Researcher: The target is a bacterial dihydrofolate reductase, the enzyme that reduces dihydrofolate to tetrahydrofolate. Its sequence is: MKNLSIIAAVAKGGAIGKNGGLLCHISADLQRFKALTTGHTIVMGRRTFDSLPKGALPNRRNIVITRNPQFSAPGVEVALSVEDAFRMAESDGEVFVIGGEQIYRATLPFASRLYLTEIDATFFGADAFFPDVNWKEWRETLREHHQSDDRNPHPYSFVNYER

The starting binder is a nanobody, numbered sequentially rather than by an antibody scheme: QVQLVESGGGLVQPGGSLRLSCVASGFTFSSYVMNWFRQAPGKEREFVAGVTAGGDSTYYADSVKGRFTVSRDDAKNTVYLQMNSLKPEDTGVYYCKREVRYTDDGLWGQGTQVTVSS

Co-folded model of the target and the binder:
Amino acid sequence: MKNLSIIAAVAKGGAIGKNGGLLCHISADLQRFKALTTGHTIVMGRRTFDSLPKGALPNRRNIVITRNPQFSAPGVEVALSVEDAFRMAESDGEVFVIGGEQIYRATLPFASRLYLTEIDATFFGADAFFPDVNWKEWRETLREHHQSDDRNPHPYSFVNYER
Amino acid sequence: QVQLVESGGGLVQPGGSLRLSCVASGFTFSSYVMNWFRQAPGKEREFVAGVTAGGDSTYYADSVKGRFTVSRDDAKNTVYLQMNSLKPEDTGVYYCKREVRYTDDGLWGQGTQVTVSS
Repeated sequence: MKNLSIIAAVAKGGAIGKNGGLLCHISADLQRFKALTTGHTIVMGRRTFDSLPKGALPNRRNIVITRNPQFSAPGVEVALSVEDAFRMAESDGEVFVIGGEQIYRATLPFASRLYLTEIDATFFGADAFFPDVNWKEWRETLREHHQSDDRNPHPYSFVNYER
Repeated sequence: QVQLVESGGGLVQPGGSLRLSCVASGFTFSSYVMNWFRQAPGKEREFVAGVTAGGDSTYYADSVKGRFTVSRDDAKNTVYLQMNSLKPEDTGVYYCKREVRYTDDGLWGQGTQVTVSS
């Protein structure tokens, strides 16, 4: 993959979720996610897809990775492996991996960009985590810090990395 | 079936109190951020209060700070809004919402009416 990006919201300790759900909602993070991914290909695991209340996200090519060959959903292209998803998207522009834990772990070795939302909070009971990153390989290209506000009790930063 | 059902609204005099409940079913409630919104007649829905997954943090609109308290009981799949020192400006339909990261289209309840008047 020439143009693989990972987008994730990550709390202290690498926490990204619990039981398939998100631990923290940040309206600005939703807007950033939409701005980055609209018009592009998104790749996700089955649990992440199942968290979407209306299924496939509009205005994006939706690829769902699952080992279940019987899975189908409107607006979704099904890949049976990470390698299958890469083959399906090989002629696409920028491809965004949007989760979850196992998909992040499997795709990180192939990614050239990280779009992280680093949340300055600990969430007890988290059971999904972003993979360990060898930060010596990555160059930080943007860091935009945000304070907590009325709608979100935690400080956070939008941080871009490239390699 | 995934749903949210609010209850506990009613008619109350200024200075009074109400406790709203929002009962969730069909999903792993403890894993989600839950927010309360309200809508006065002719106005857009506005944020009131929220609680993070697991209850680690609560947060409030400026207009309700010190008067309202949000809490959750994950064993009962319920989020609460305790409303004290109610004002006529608090009148409206109160909704709970399950938030998701990837879309504006979180799950909404049907709402419960709160009316504060003499």

What is the site like?

Modeller: Every structure and binding outcome here is a computed prediction, not a measurement. The target has a largely hydrophobic pocket lined by F33, T48, L52, L57 and I98, with loops around L22 and P153 nearby. The binder's CDR3 puts Y102 into the pocket and pairs R101 with target D29, while CDR1 and CDR2 meet the loops.

Researcher: Do the mutations T58F and R101F make this nanobody a weaker binder?

Modeller: Yes, far weaker in the prediction. Binder T58 only grazes target P153, but R101 rests against target A9 and L22 and forms the salt bridge to D29. Phenylalanine cannot pair with that charge, which may explain why no reliable pose emerges.

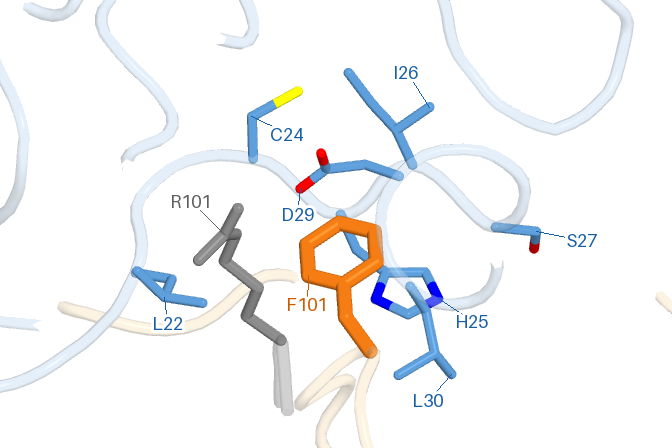
R101F overlaid on the earlier pose near target L22 and D29, with the old side chain gray, the new one orange and target residues blue. In every panel, a dashed line is a polar contact in that particular model; the text follows the consensus of the predictions, so the two can differ.

Researcher: Will the target be bound less tightly after T52F, S57L and E99D?

Modeller: Yes, much less tightly, as modelled, and the variant's placement is uncertain. Leucine lacks the hydroxyl of binder S57, which hydrogen-bonds to target H154. Aspartate shortens the reach toward target H25, and phenylalanine adds bulk near target L23 and F123. Any of these could contribute.

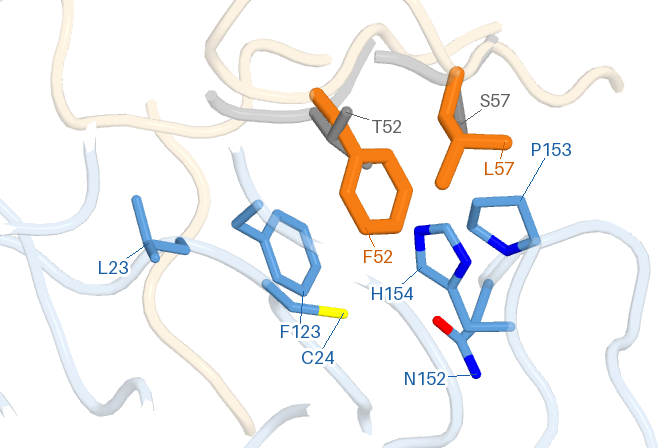
T52F and S57L overlaid on the earlier pose near target L23, F123 and H154.

Researcher: Is it true that D56I and E99T would leave binding unaffected?

Modeller: No, predicted binding drops sharply, with no dependable pose. Binder D56 only brushes target F123 and F124, while E99 lies against target H25. Threonine may be too short there, though the variant also loses both negative charges.

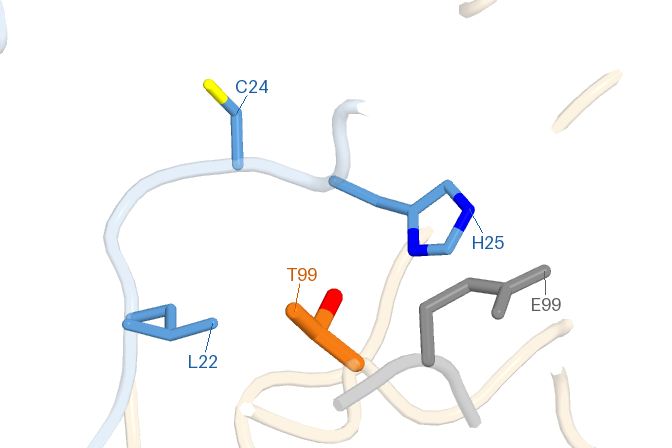
E99T beside target L22, C24 and H25.

Researcher: Any binding penalty from Y32R and S57T?

Modeller: Yes, a large predicted penalty. Binder Y32 hardly meets target G21, L22 and S51, and threonine keeps the hydroxyl that S57 offers target H154. The old contacts don't explain the loss, and new ones can't be assigned.

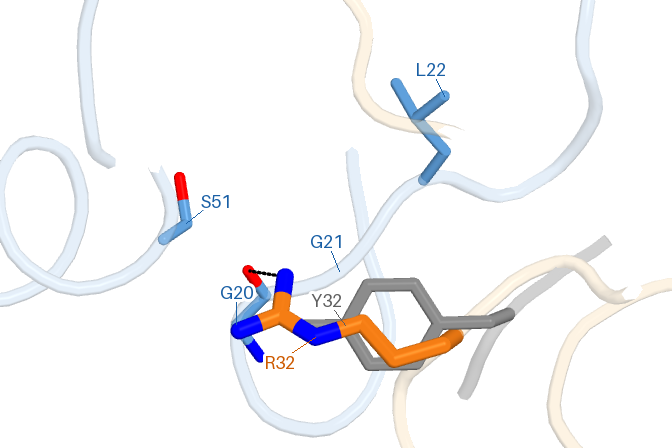
Y32R near target G21, L22 and S51.

Researcher: Do Y59H and R101L weaken the binder?

Modeller: Yes, it is predicted to be far weaker, with no settled position. Binder Y59 lies against target R151 and P153, where histidine offers a smaller ring. Leucine cannot keep the salt bridge to target D29. Either loss could matter.

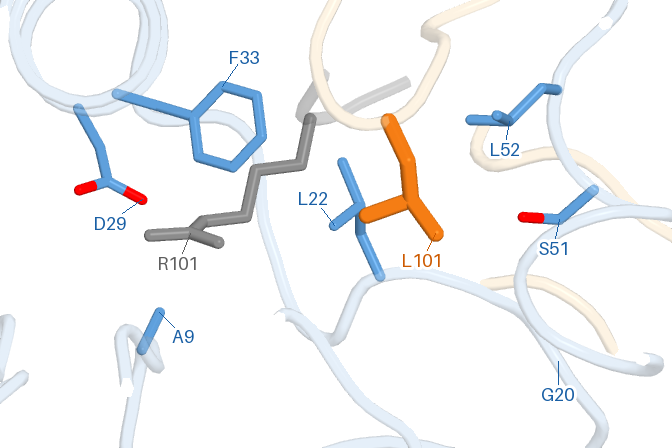
R101L near target A9, L22 and D29.

Researcher: Will the target be held less tightly after V33L and V100Y?

Modeller: Yes, far less tightly, by the prediction. Binder V33 fits against target C24 and H25, and V100 against target P53. Larger side chains may crowd these spots, though there is no trustworthy pose to confirm it.

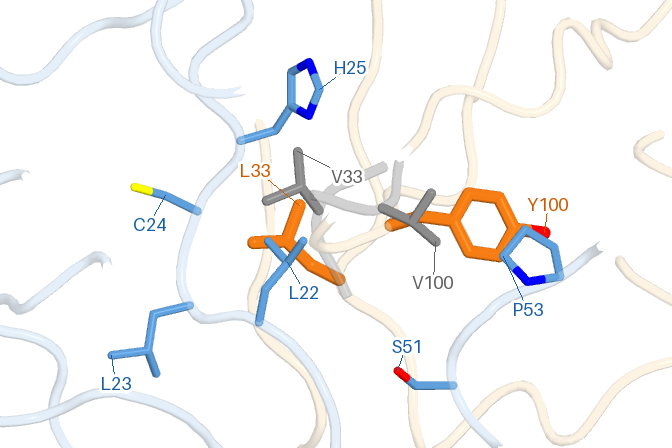
V33L and V100Y near target C24, H25 and P53.

Researcher: Would T52I and Y102F leave binding unaffected?

Modeller: No, predicted binding rises greatly, and this variant replaces the start as the running best. Binder T52 only skims target L23 and F123, whereas I52 packs against F123, a sensible partner for a nonpolar side chain. Binder F102 keeps the pocket contacts but loses the hydrogen bond to target I98's backbone.

The pose also shifts. Binder S30 gains a backbone hydrogen bond with target N19, V33 moves from target C24 and H25 to L23, and Y59 leaves target R151. Binder E46 comes near the like-charged target D150. Better packing at position 52 may drive the gain, but neither mutation is tested alone.

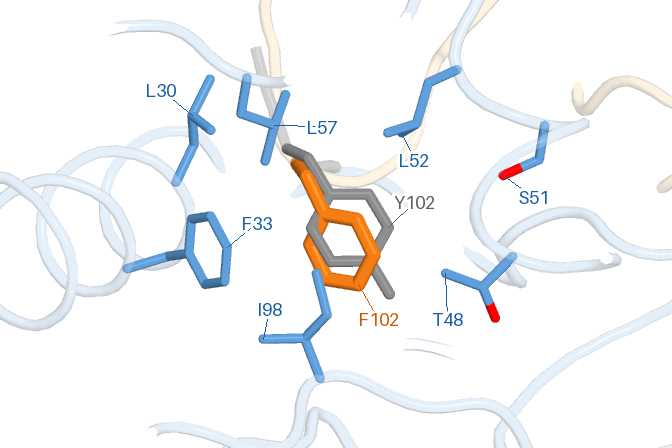
Y102F among target F33, T48, L52, L57 and I98.

Researcher: Any penalty from adding Y59Q and E99R to that running best?

Modeller: Yes, a heavy computed penalty, and no clear pose. Binder Y59 now sits against target F123 and H154, and E99 against target L22 and H25. Glutamine removes an aromatic face and arginine reverses a charge, so both are plausible causes.

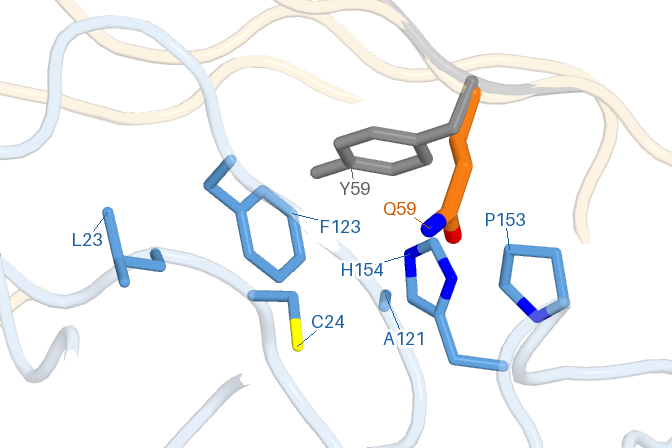
Y59Q overlaid on the earlier pose near target F123, P153 and H154.

Researcher: Do D56V, Y59G and R101F make it a weaker binder?

Modeller: Yes, much weaker as modelled, with no reliable placement. In the running best, binder D56 forms a salt bridge with target K18, and R101 hydrogen-bonds to the backbone of target I16 and G21. Nonpolar side chains can do neither, and glycine strips away the Y59 ring too.

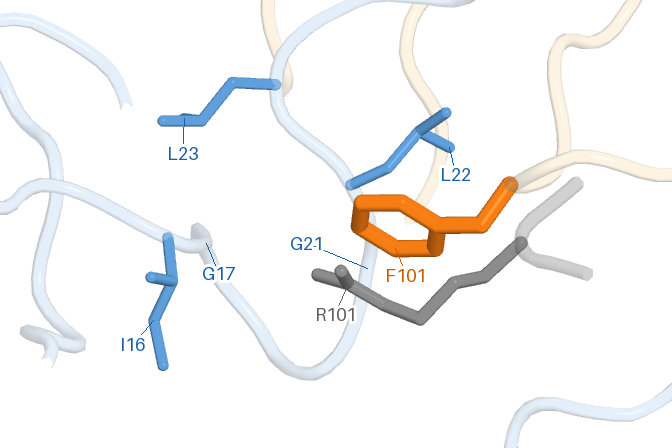
R101F overlaid on the earlier pose near target I16, G21 and L22.

Researcher: Will the target be bound less tightly after I52L and D56G?

Modeller: Yes, the expected hold is far looser and the pose uncertain. Leucine stays hydrophobic but branches differently, perhaps fitting target F123 less well. Glycine removes the charge paired with target K18 and may loosen CDR2.

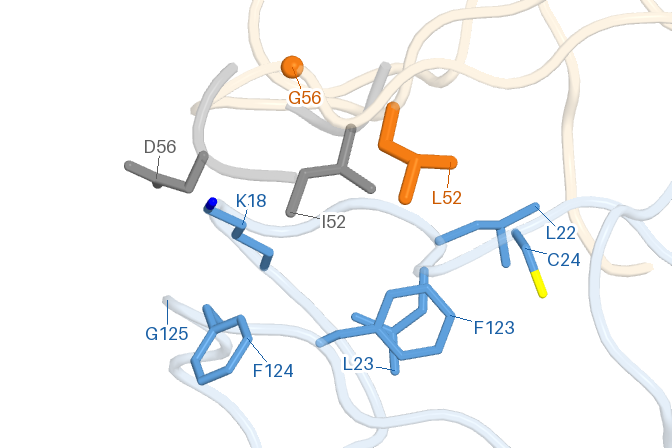
I52L and D56G near target K18, F123 and G125.

Researcher: Is it true that S57R and F102L would leave binding as it is?

Modeller: No, computed binding falls steeply, without a convincing pose. Binder S57 tucks against target F123 and hydrogen-bonds to the backbone of F124, where arginine may not fit. Leucine probably fills the target's pocket less fully than the F102 ring.

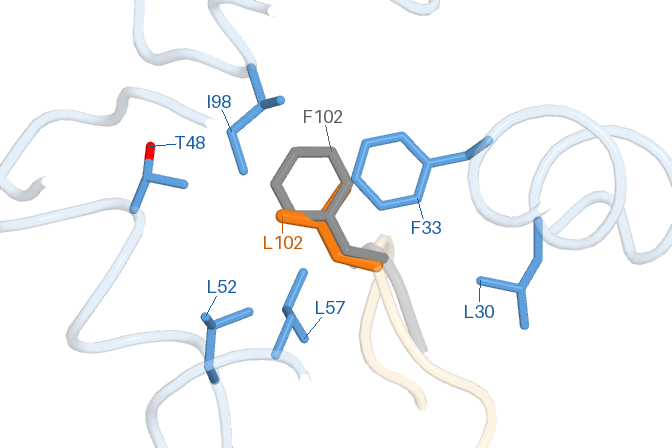
F102L among target F33, L52, L57 and I98.

Researcher: Any binding penalty from A53S and D104Y?

Modeller: Yes, a severe one is predicted. Binder A53 nestles against target K18 and N19, perhaps leaving little room for a hydroxyl, while D104 scarcely reaches target L30. With the variant's position unresolved, the cause stays unclear.

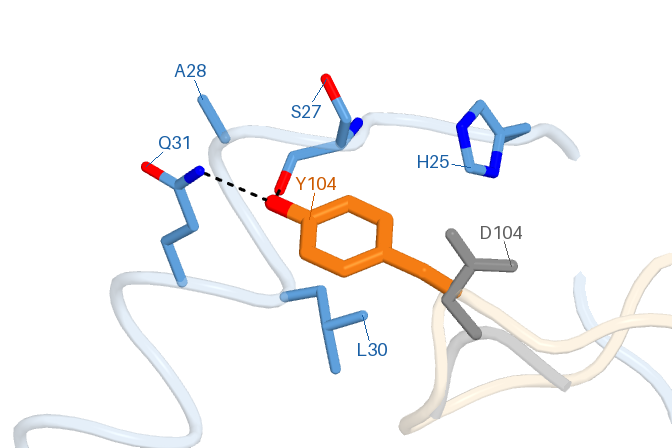
D104Y near target H25, L30 and Q31.

Researcher: Do E99R and D105A weaken binding?

Modeller: Yes, greatly, in a prediction that yields no firm pose. Binder E99 lies against target L22 and H25, while D105 only grazes target P53 and K54. Both mutations make CDR3 more positive, which may be unwelcome near that lysine.

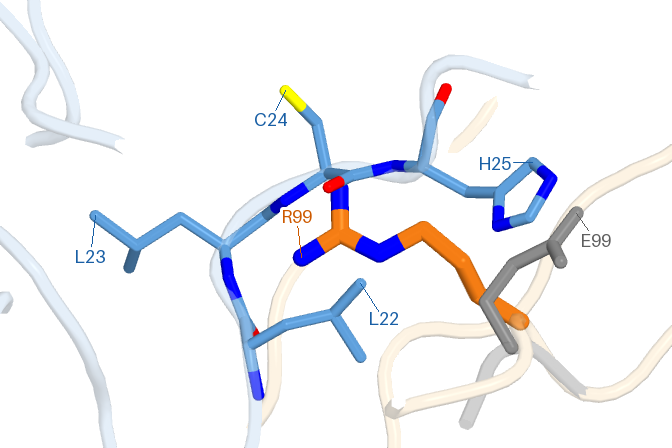
E99R overlaid on the earlier pose near target L22 and H25.

Researcher: Will the target be bound less tightly after S31N, V100A and F102Y?

Modeller: No, more tightly, as predicted, and this becomes the running best. Binder Y102 regains the hydrogen bond to target I98's backbone and keeps its pocket contacts except T48. Binder A100 still meets target P53, and N31, like the serine, only brushes target K18, N19 and G21. Elsewhere, binder T103 settles against target P53 and E99 leaves target L22. The restored hydrogen bond plausibly helps, but it is not isolated from the other mutations.

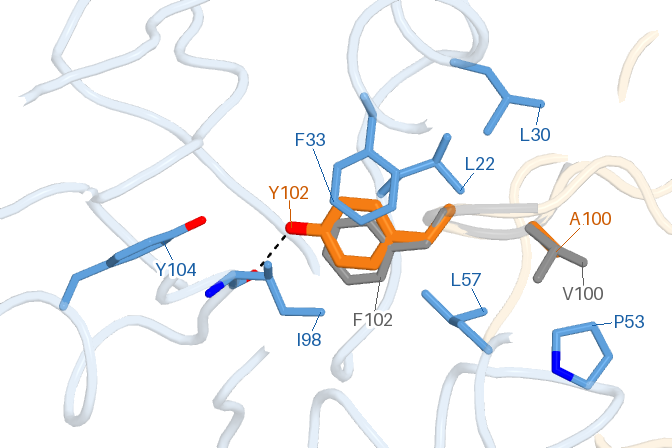
F102Y and V100A near target F33, P53, L57 and I98.

Researcher: On that design, would D56I and Y59F leave binding unaffected?

Modeller: No, modelled binding drops a long way, and the pose is in doubt. Isoleucine forfeits the salt bridge to target K18. That looks the likelier cause, since phenylalanine keeps a ring for target F123, P153 and H154, but the missing hydroxyl could matter too.

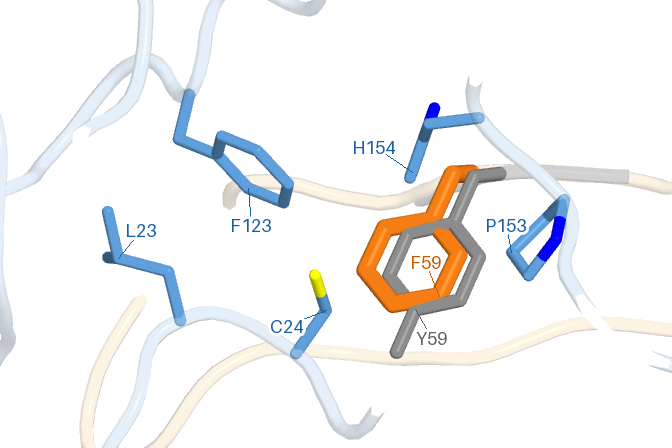
Y59F beside target F123, P153 and H154.

Researcher: Any penalty from D56N and S57L?

Modeller: Yes, a large one is expected, with no credible placement. Asparagine keeps roughly the shape of binder D56 but lacks its charge for target K18. Leucine adds bulk and removes a hydroxyl where binder S57 bonds to target F124. Either could unseat CDR2.

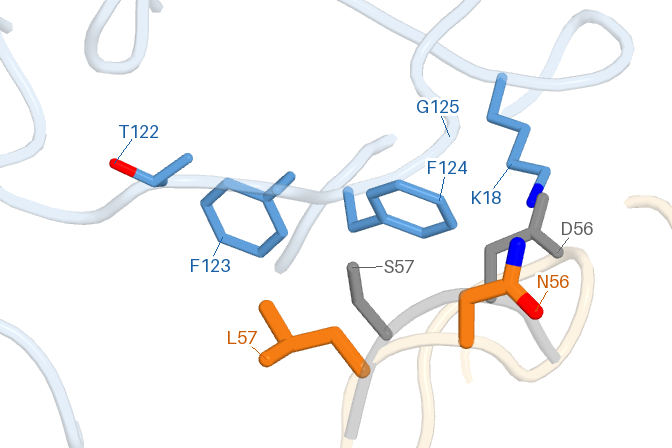
D56N and S57L near target K18, F123 and F124.

Researcher: Do I52V, A100L and R101T make a weaker binder?

Modeller: Yes, far weaker by the prediction, and its pose is unresolved. Valine offers less surface to target L23 and F123, leucine may crowd target P53, and threonine is probably too short to reach the backbone of target I16 and G21.

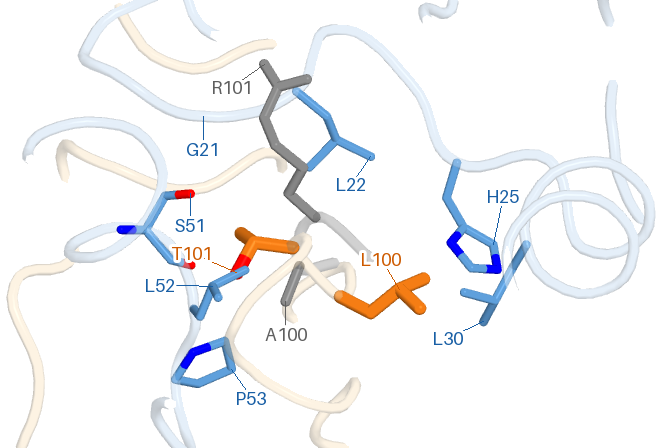
R101T and A100L overlaid on the earlier pose near target G21, L22 and P53.

Researcher: Will the target be held less tightly after Y32R and R101Q?

Modeller: Yes, much less tightly, as computed. Binder Q101 still lies against target G21 and L22, but its hydrogen bonds go to the backbone of L22 and S51 instead of I16 and G21. Binder R32, like the tyrosine, hardly meets the target. Packing rearranges elsewhere: binder N31 gains target N19, Y102 trades target L57 for L22, T103 picks up that L57, and F47 and A100 lose target R151 and P53 respectively. The new bonds may be poor substitutes for arginine's, though Y32R could share the blame.

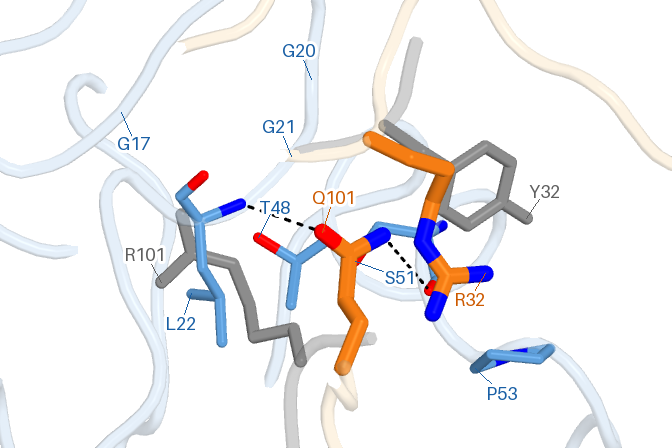
R101Q and Y32R near target G21, L22, S51 and P53.

Researcher: Which design is best overall?

Modeller: The one carrying S31N, T52I and V100A, with Y102 restored, which is predicted to bind far better than the start and has a confidently modelled interface: QVQLVESGGGLVQPGGSLRLSCVASGFTFSNYVMNWFRQAPGKEREFVAGVIAGGDSTYYADSVKGRFTVSRDDAKNTVYLQMNSLKPEDTGVYYCKREARYTDDGLWGQGTQVTVSS

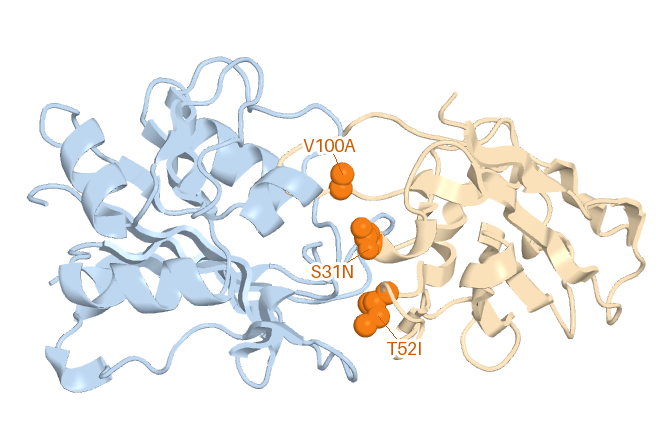
The whole final complex, with the target pale blue, the binder pale orange and side chains that differ from the start as orange spheres.

Researcher: What does this target want from a binder?

Modeller: The predictions favor an aromatic ring at binder position 102 for the hydrophobic pocket, with tyrosine also bonding to target I98, and arginine at 101 to reach the backbone of target I16 and G21. In CDR2, they favor nonpolar I52, small polar S57 and aromatic Y59 around target F123, and negatively charged D56 opposite target K18. They also favor small side chains at binder positions 53 and 100, and glutamate at 99 beside target H25.

They disfavor variants that remove the charge at binder position 56 or 101, replace Y59 or E99, or enlarge position 57 or 100. Because every variant combines mutations, each of these preferences is an inference.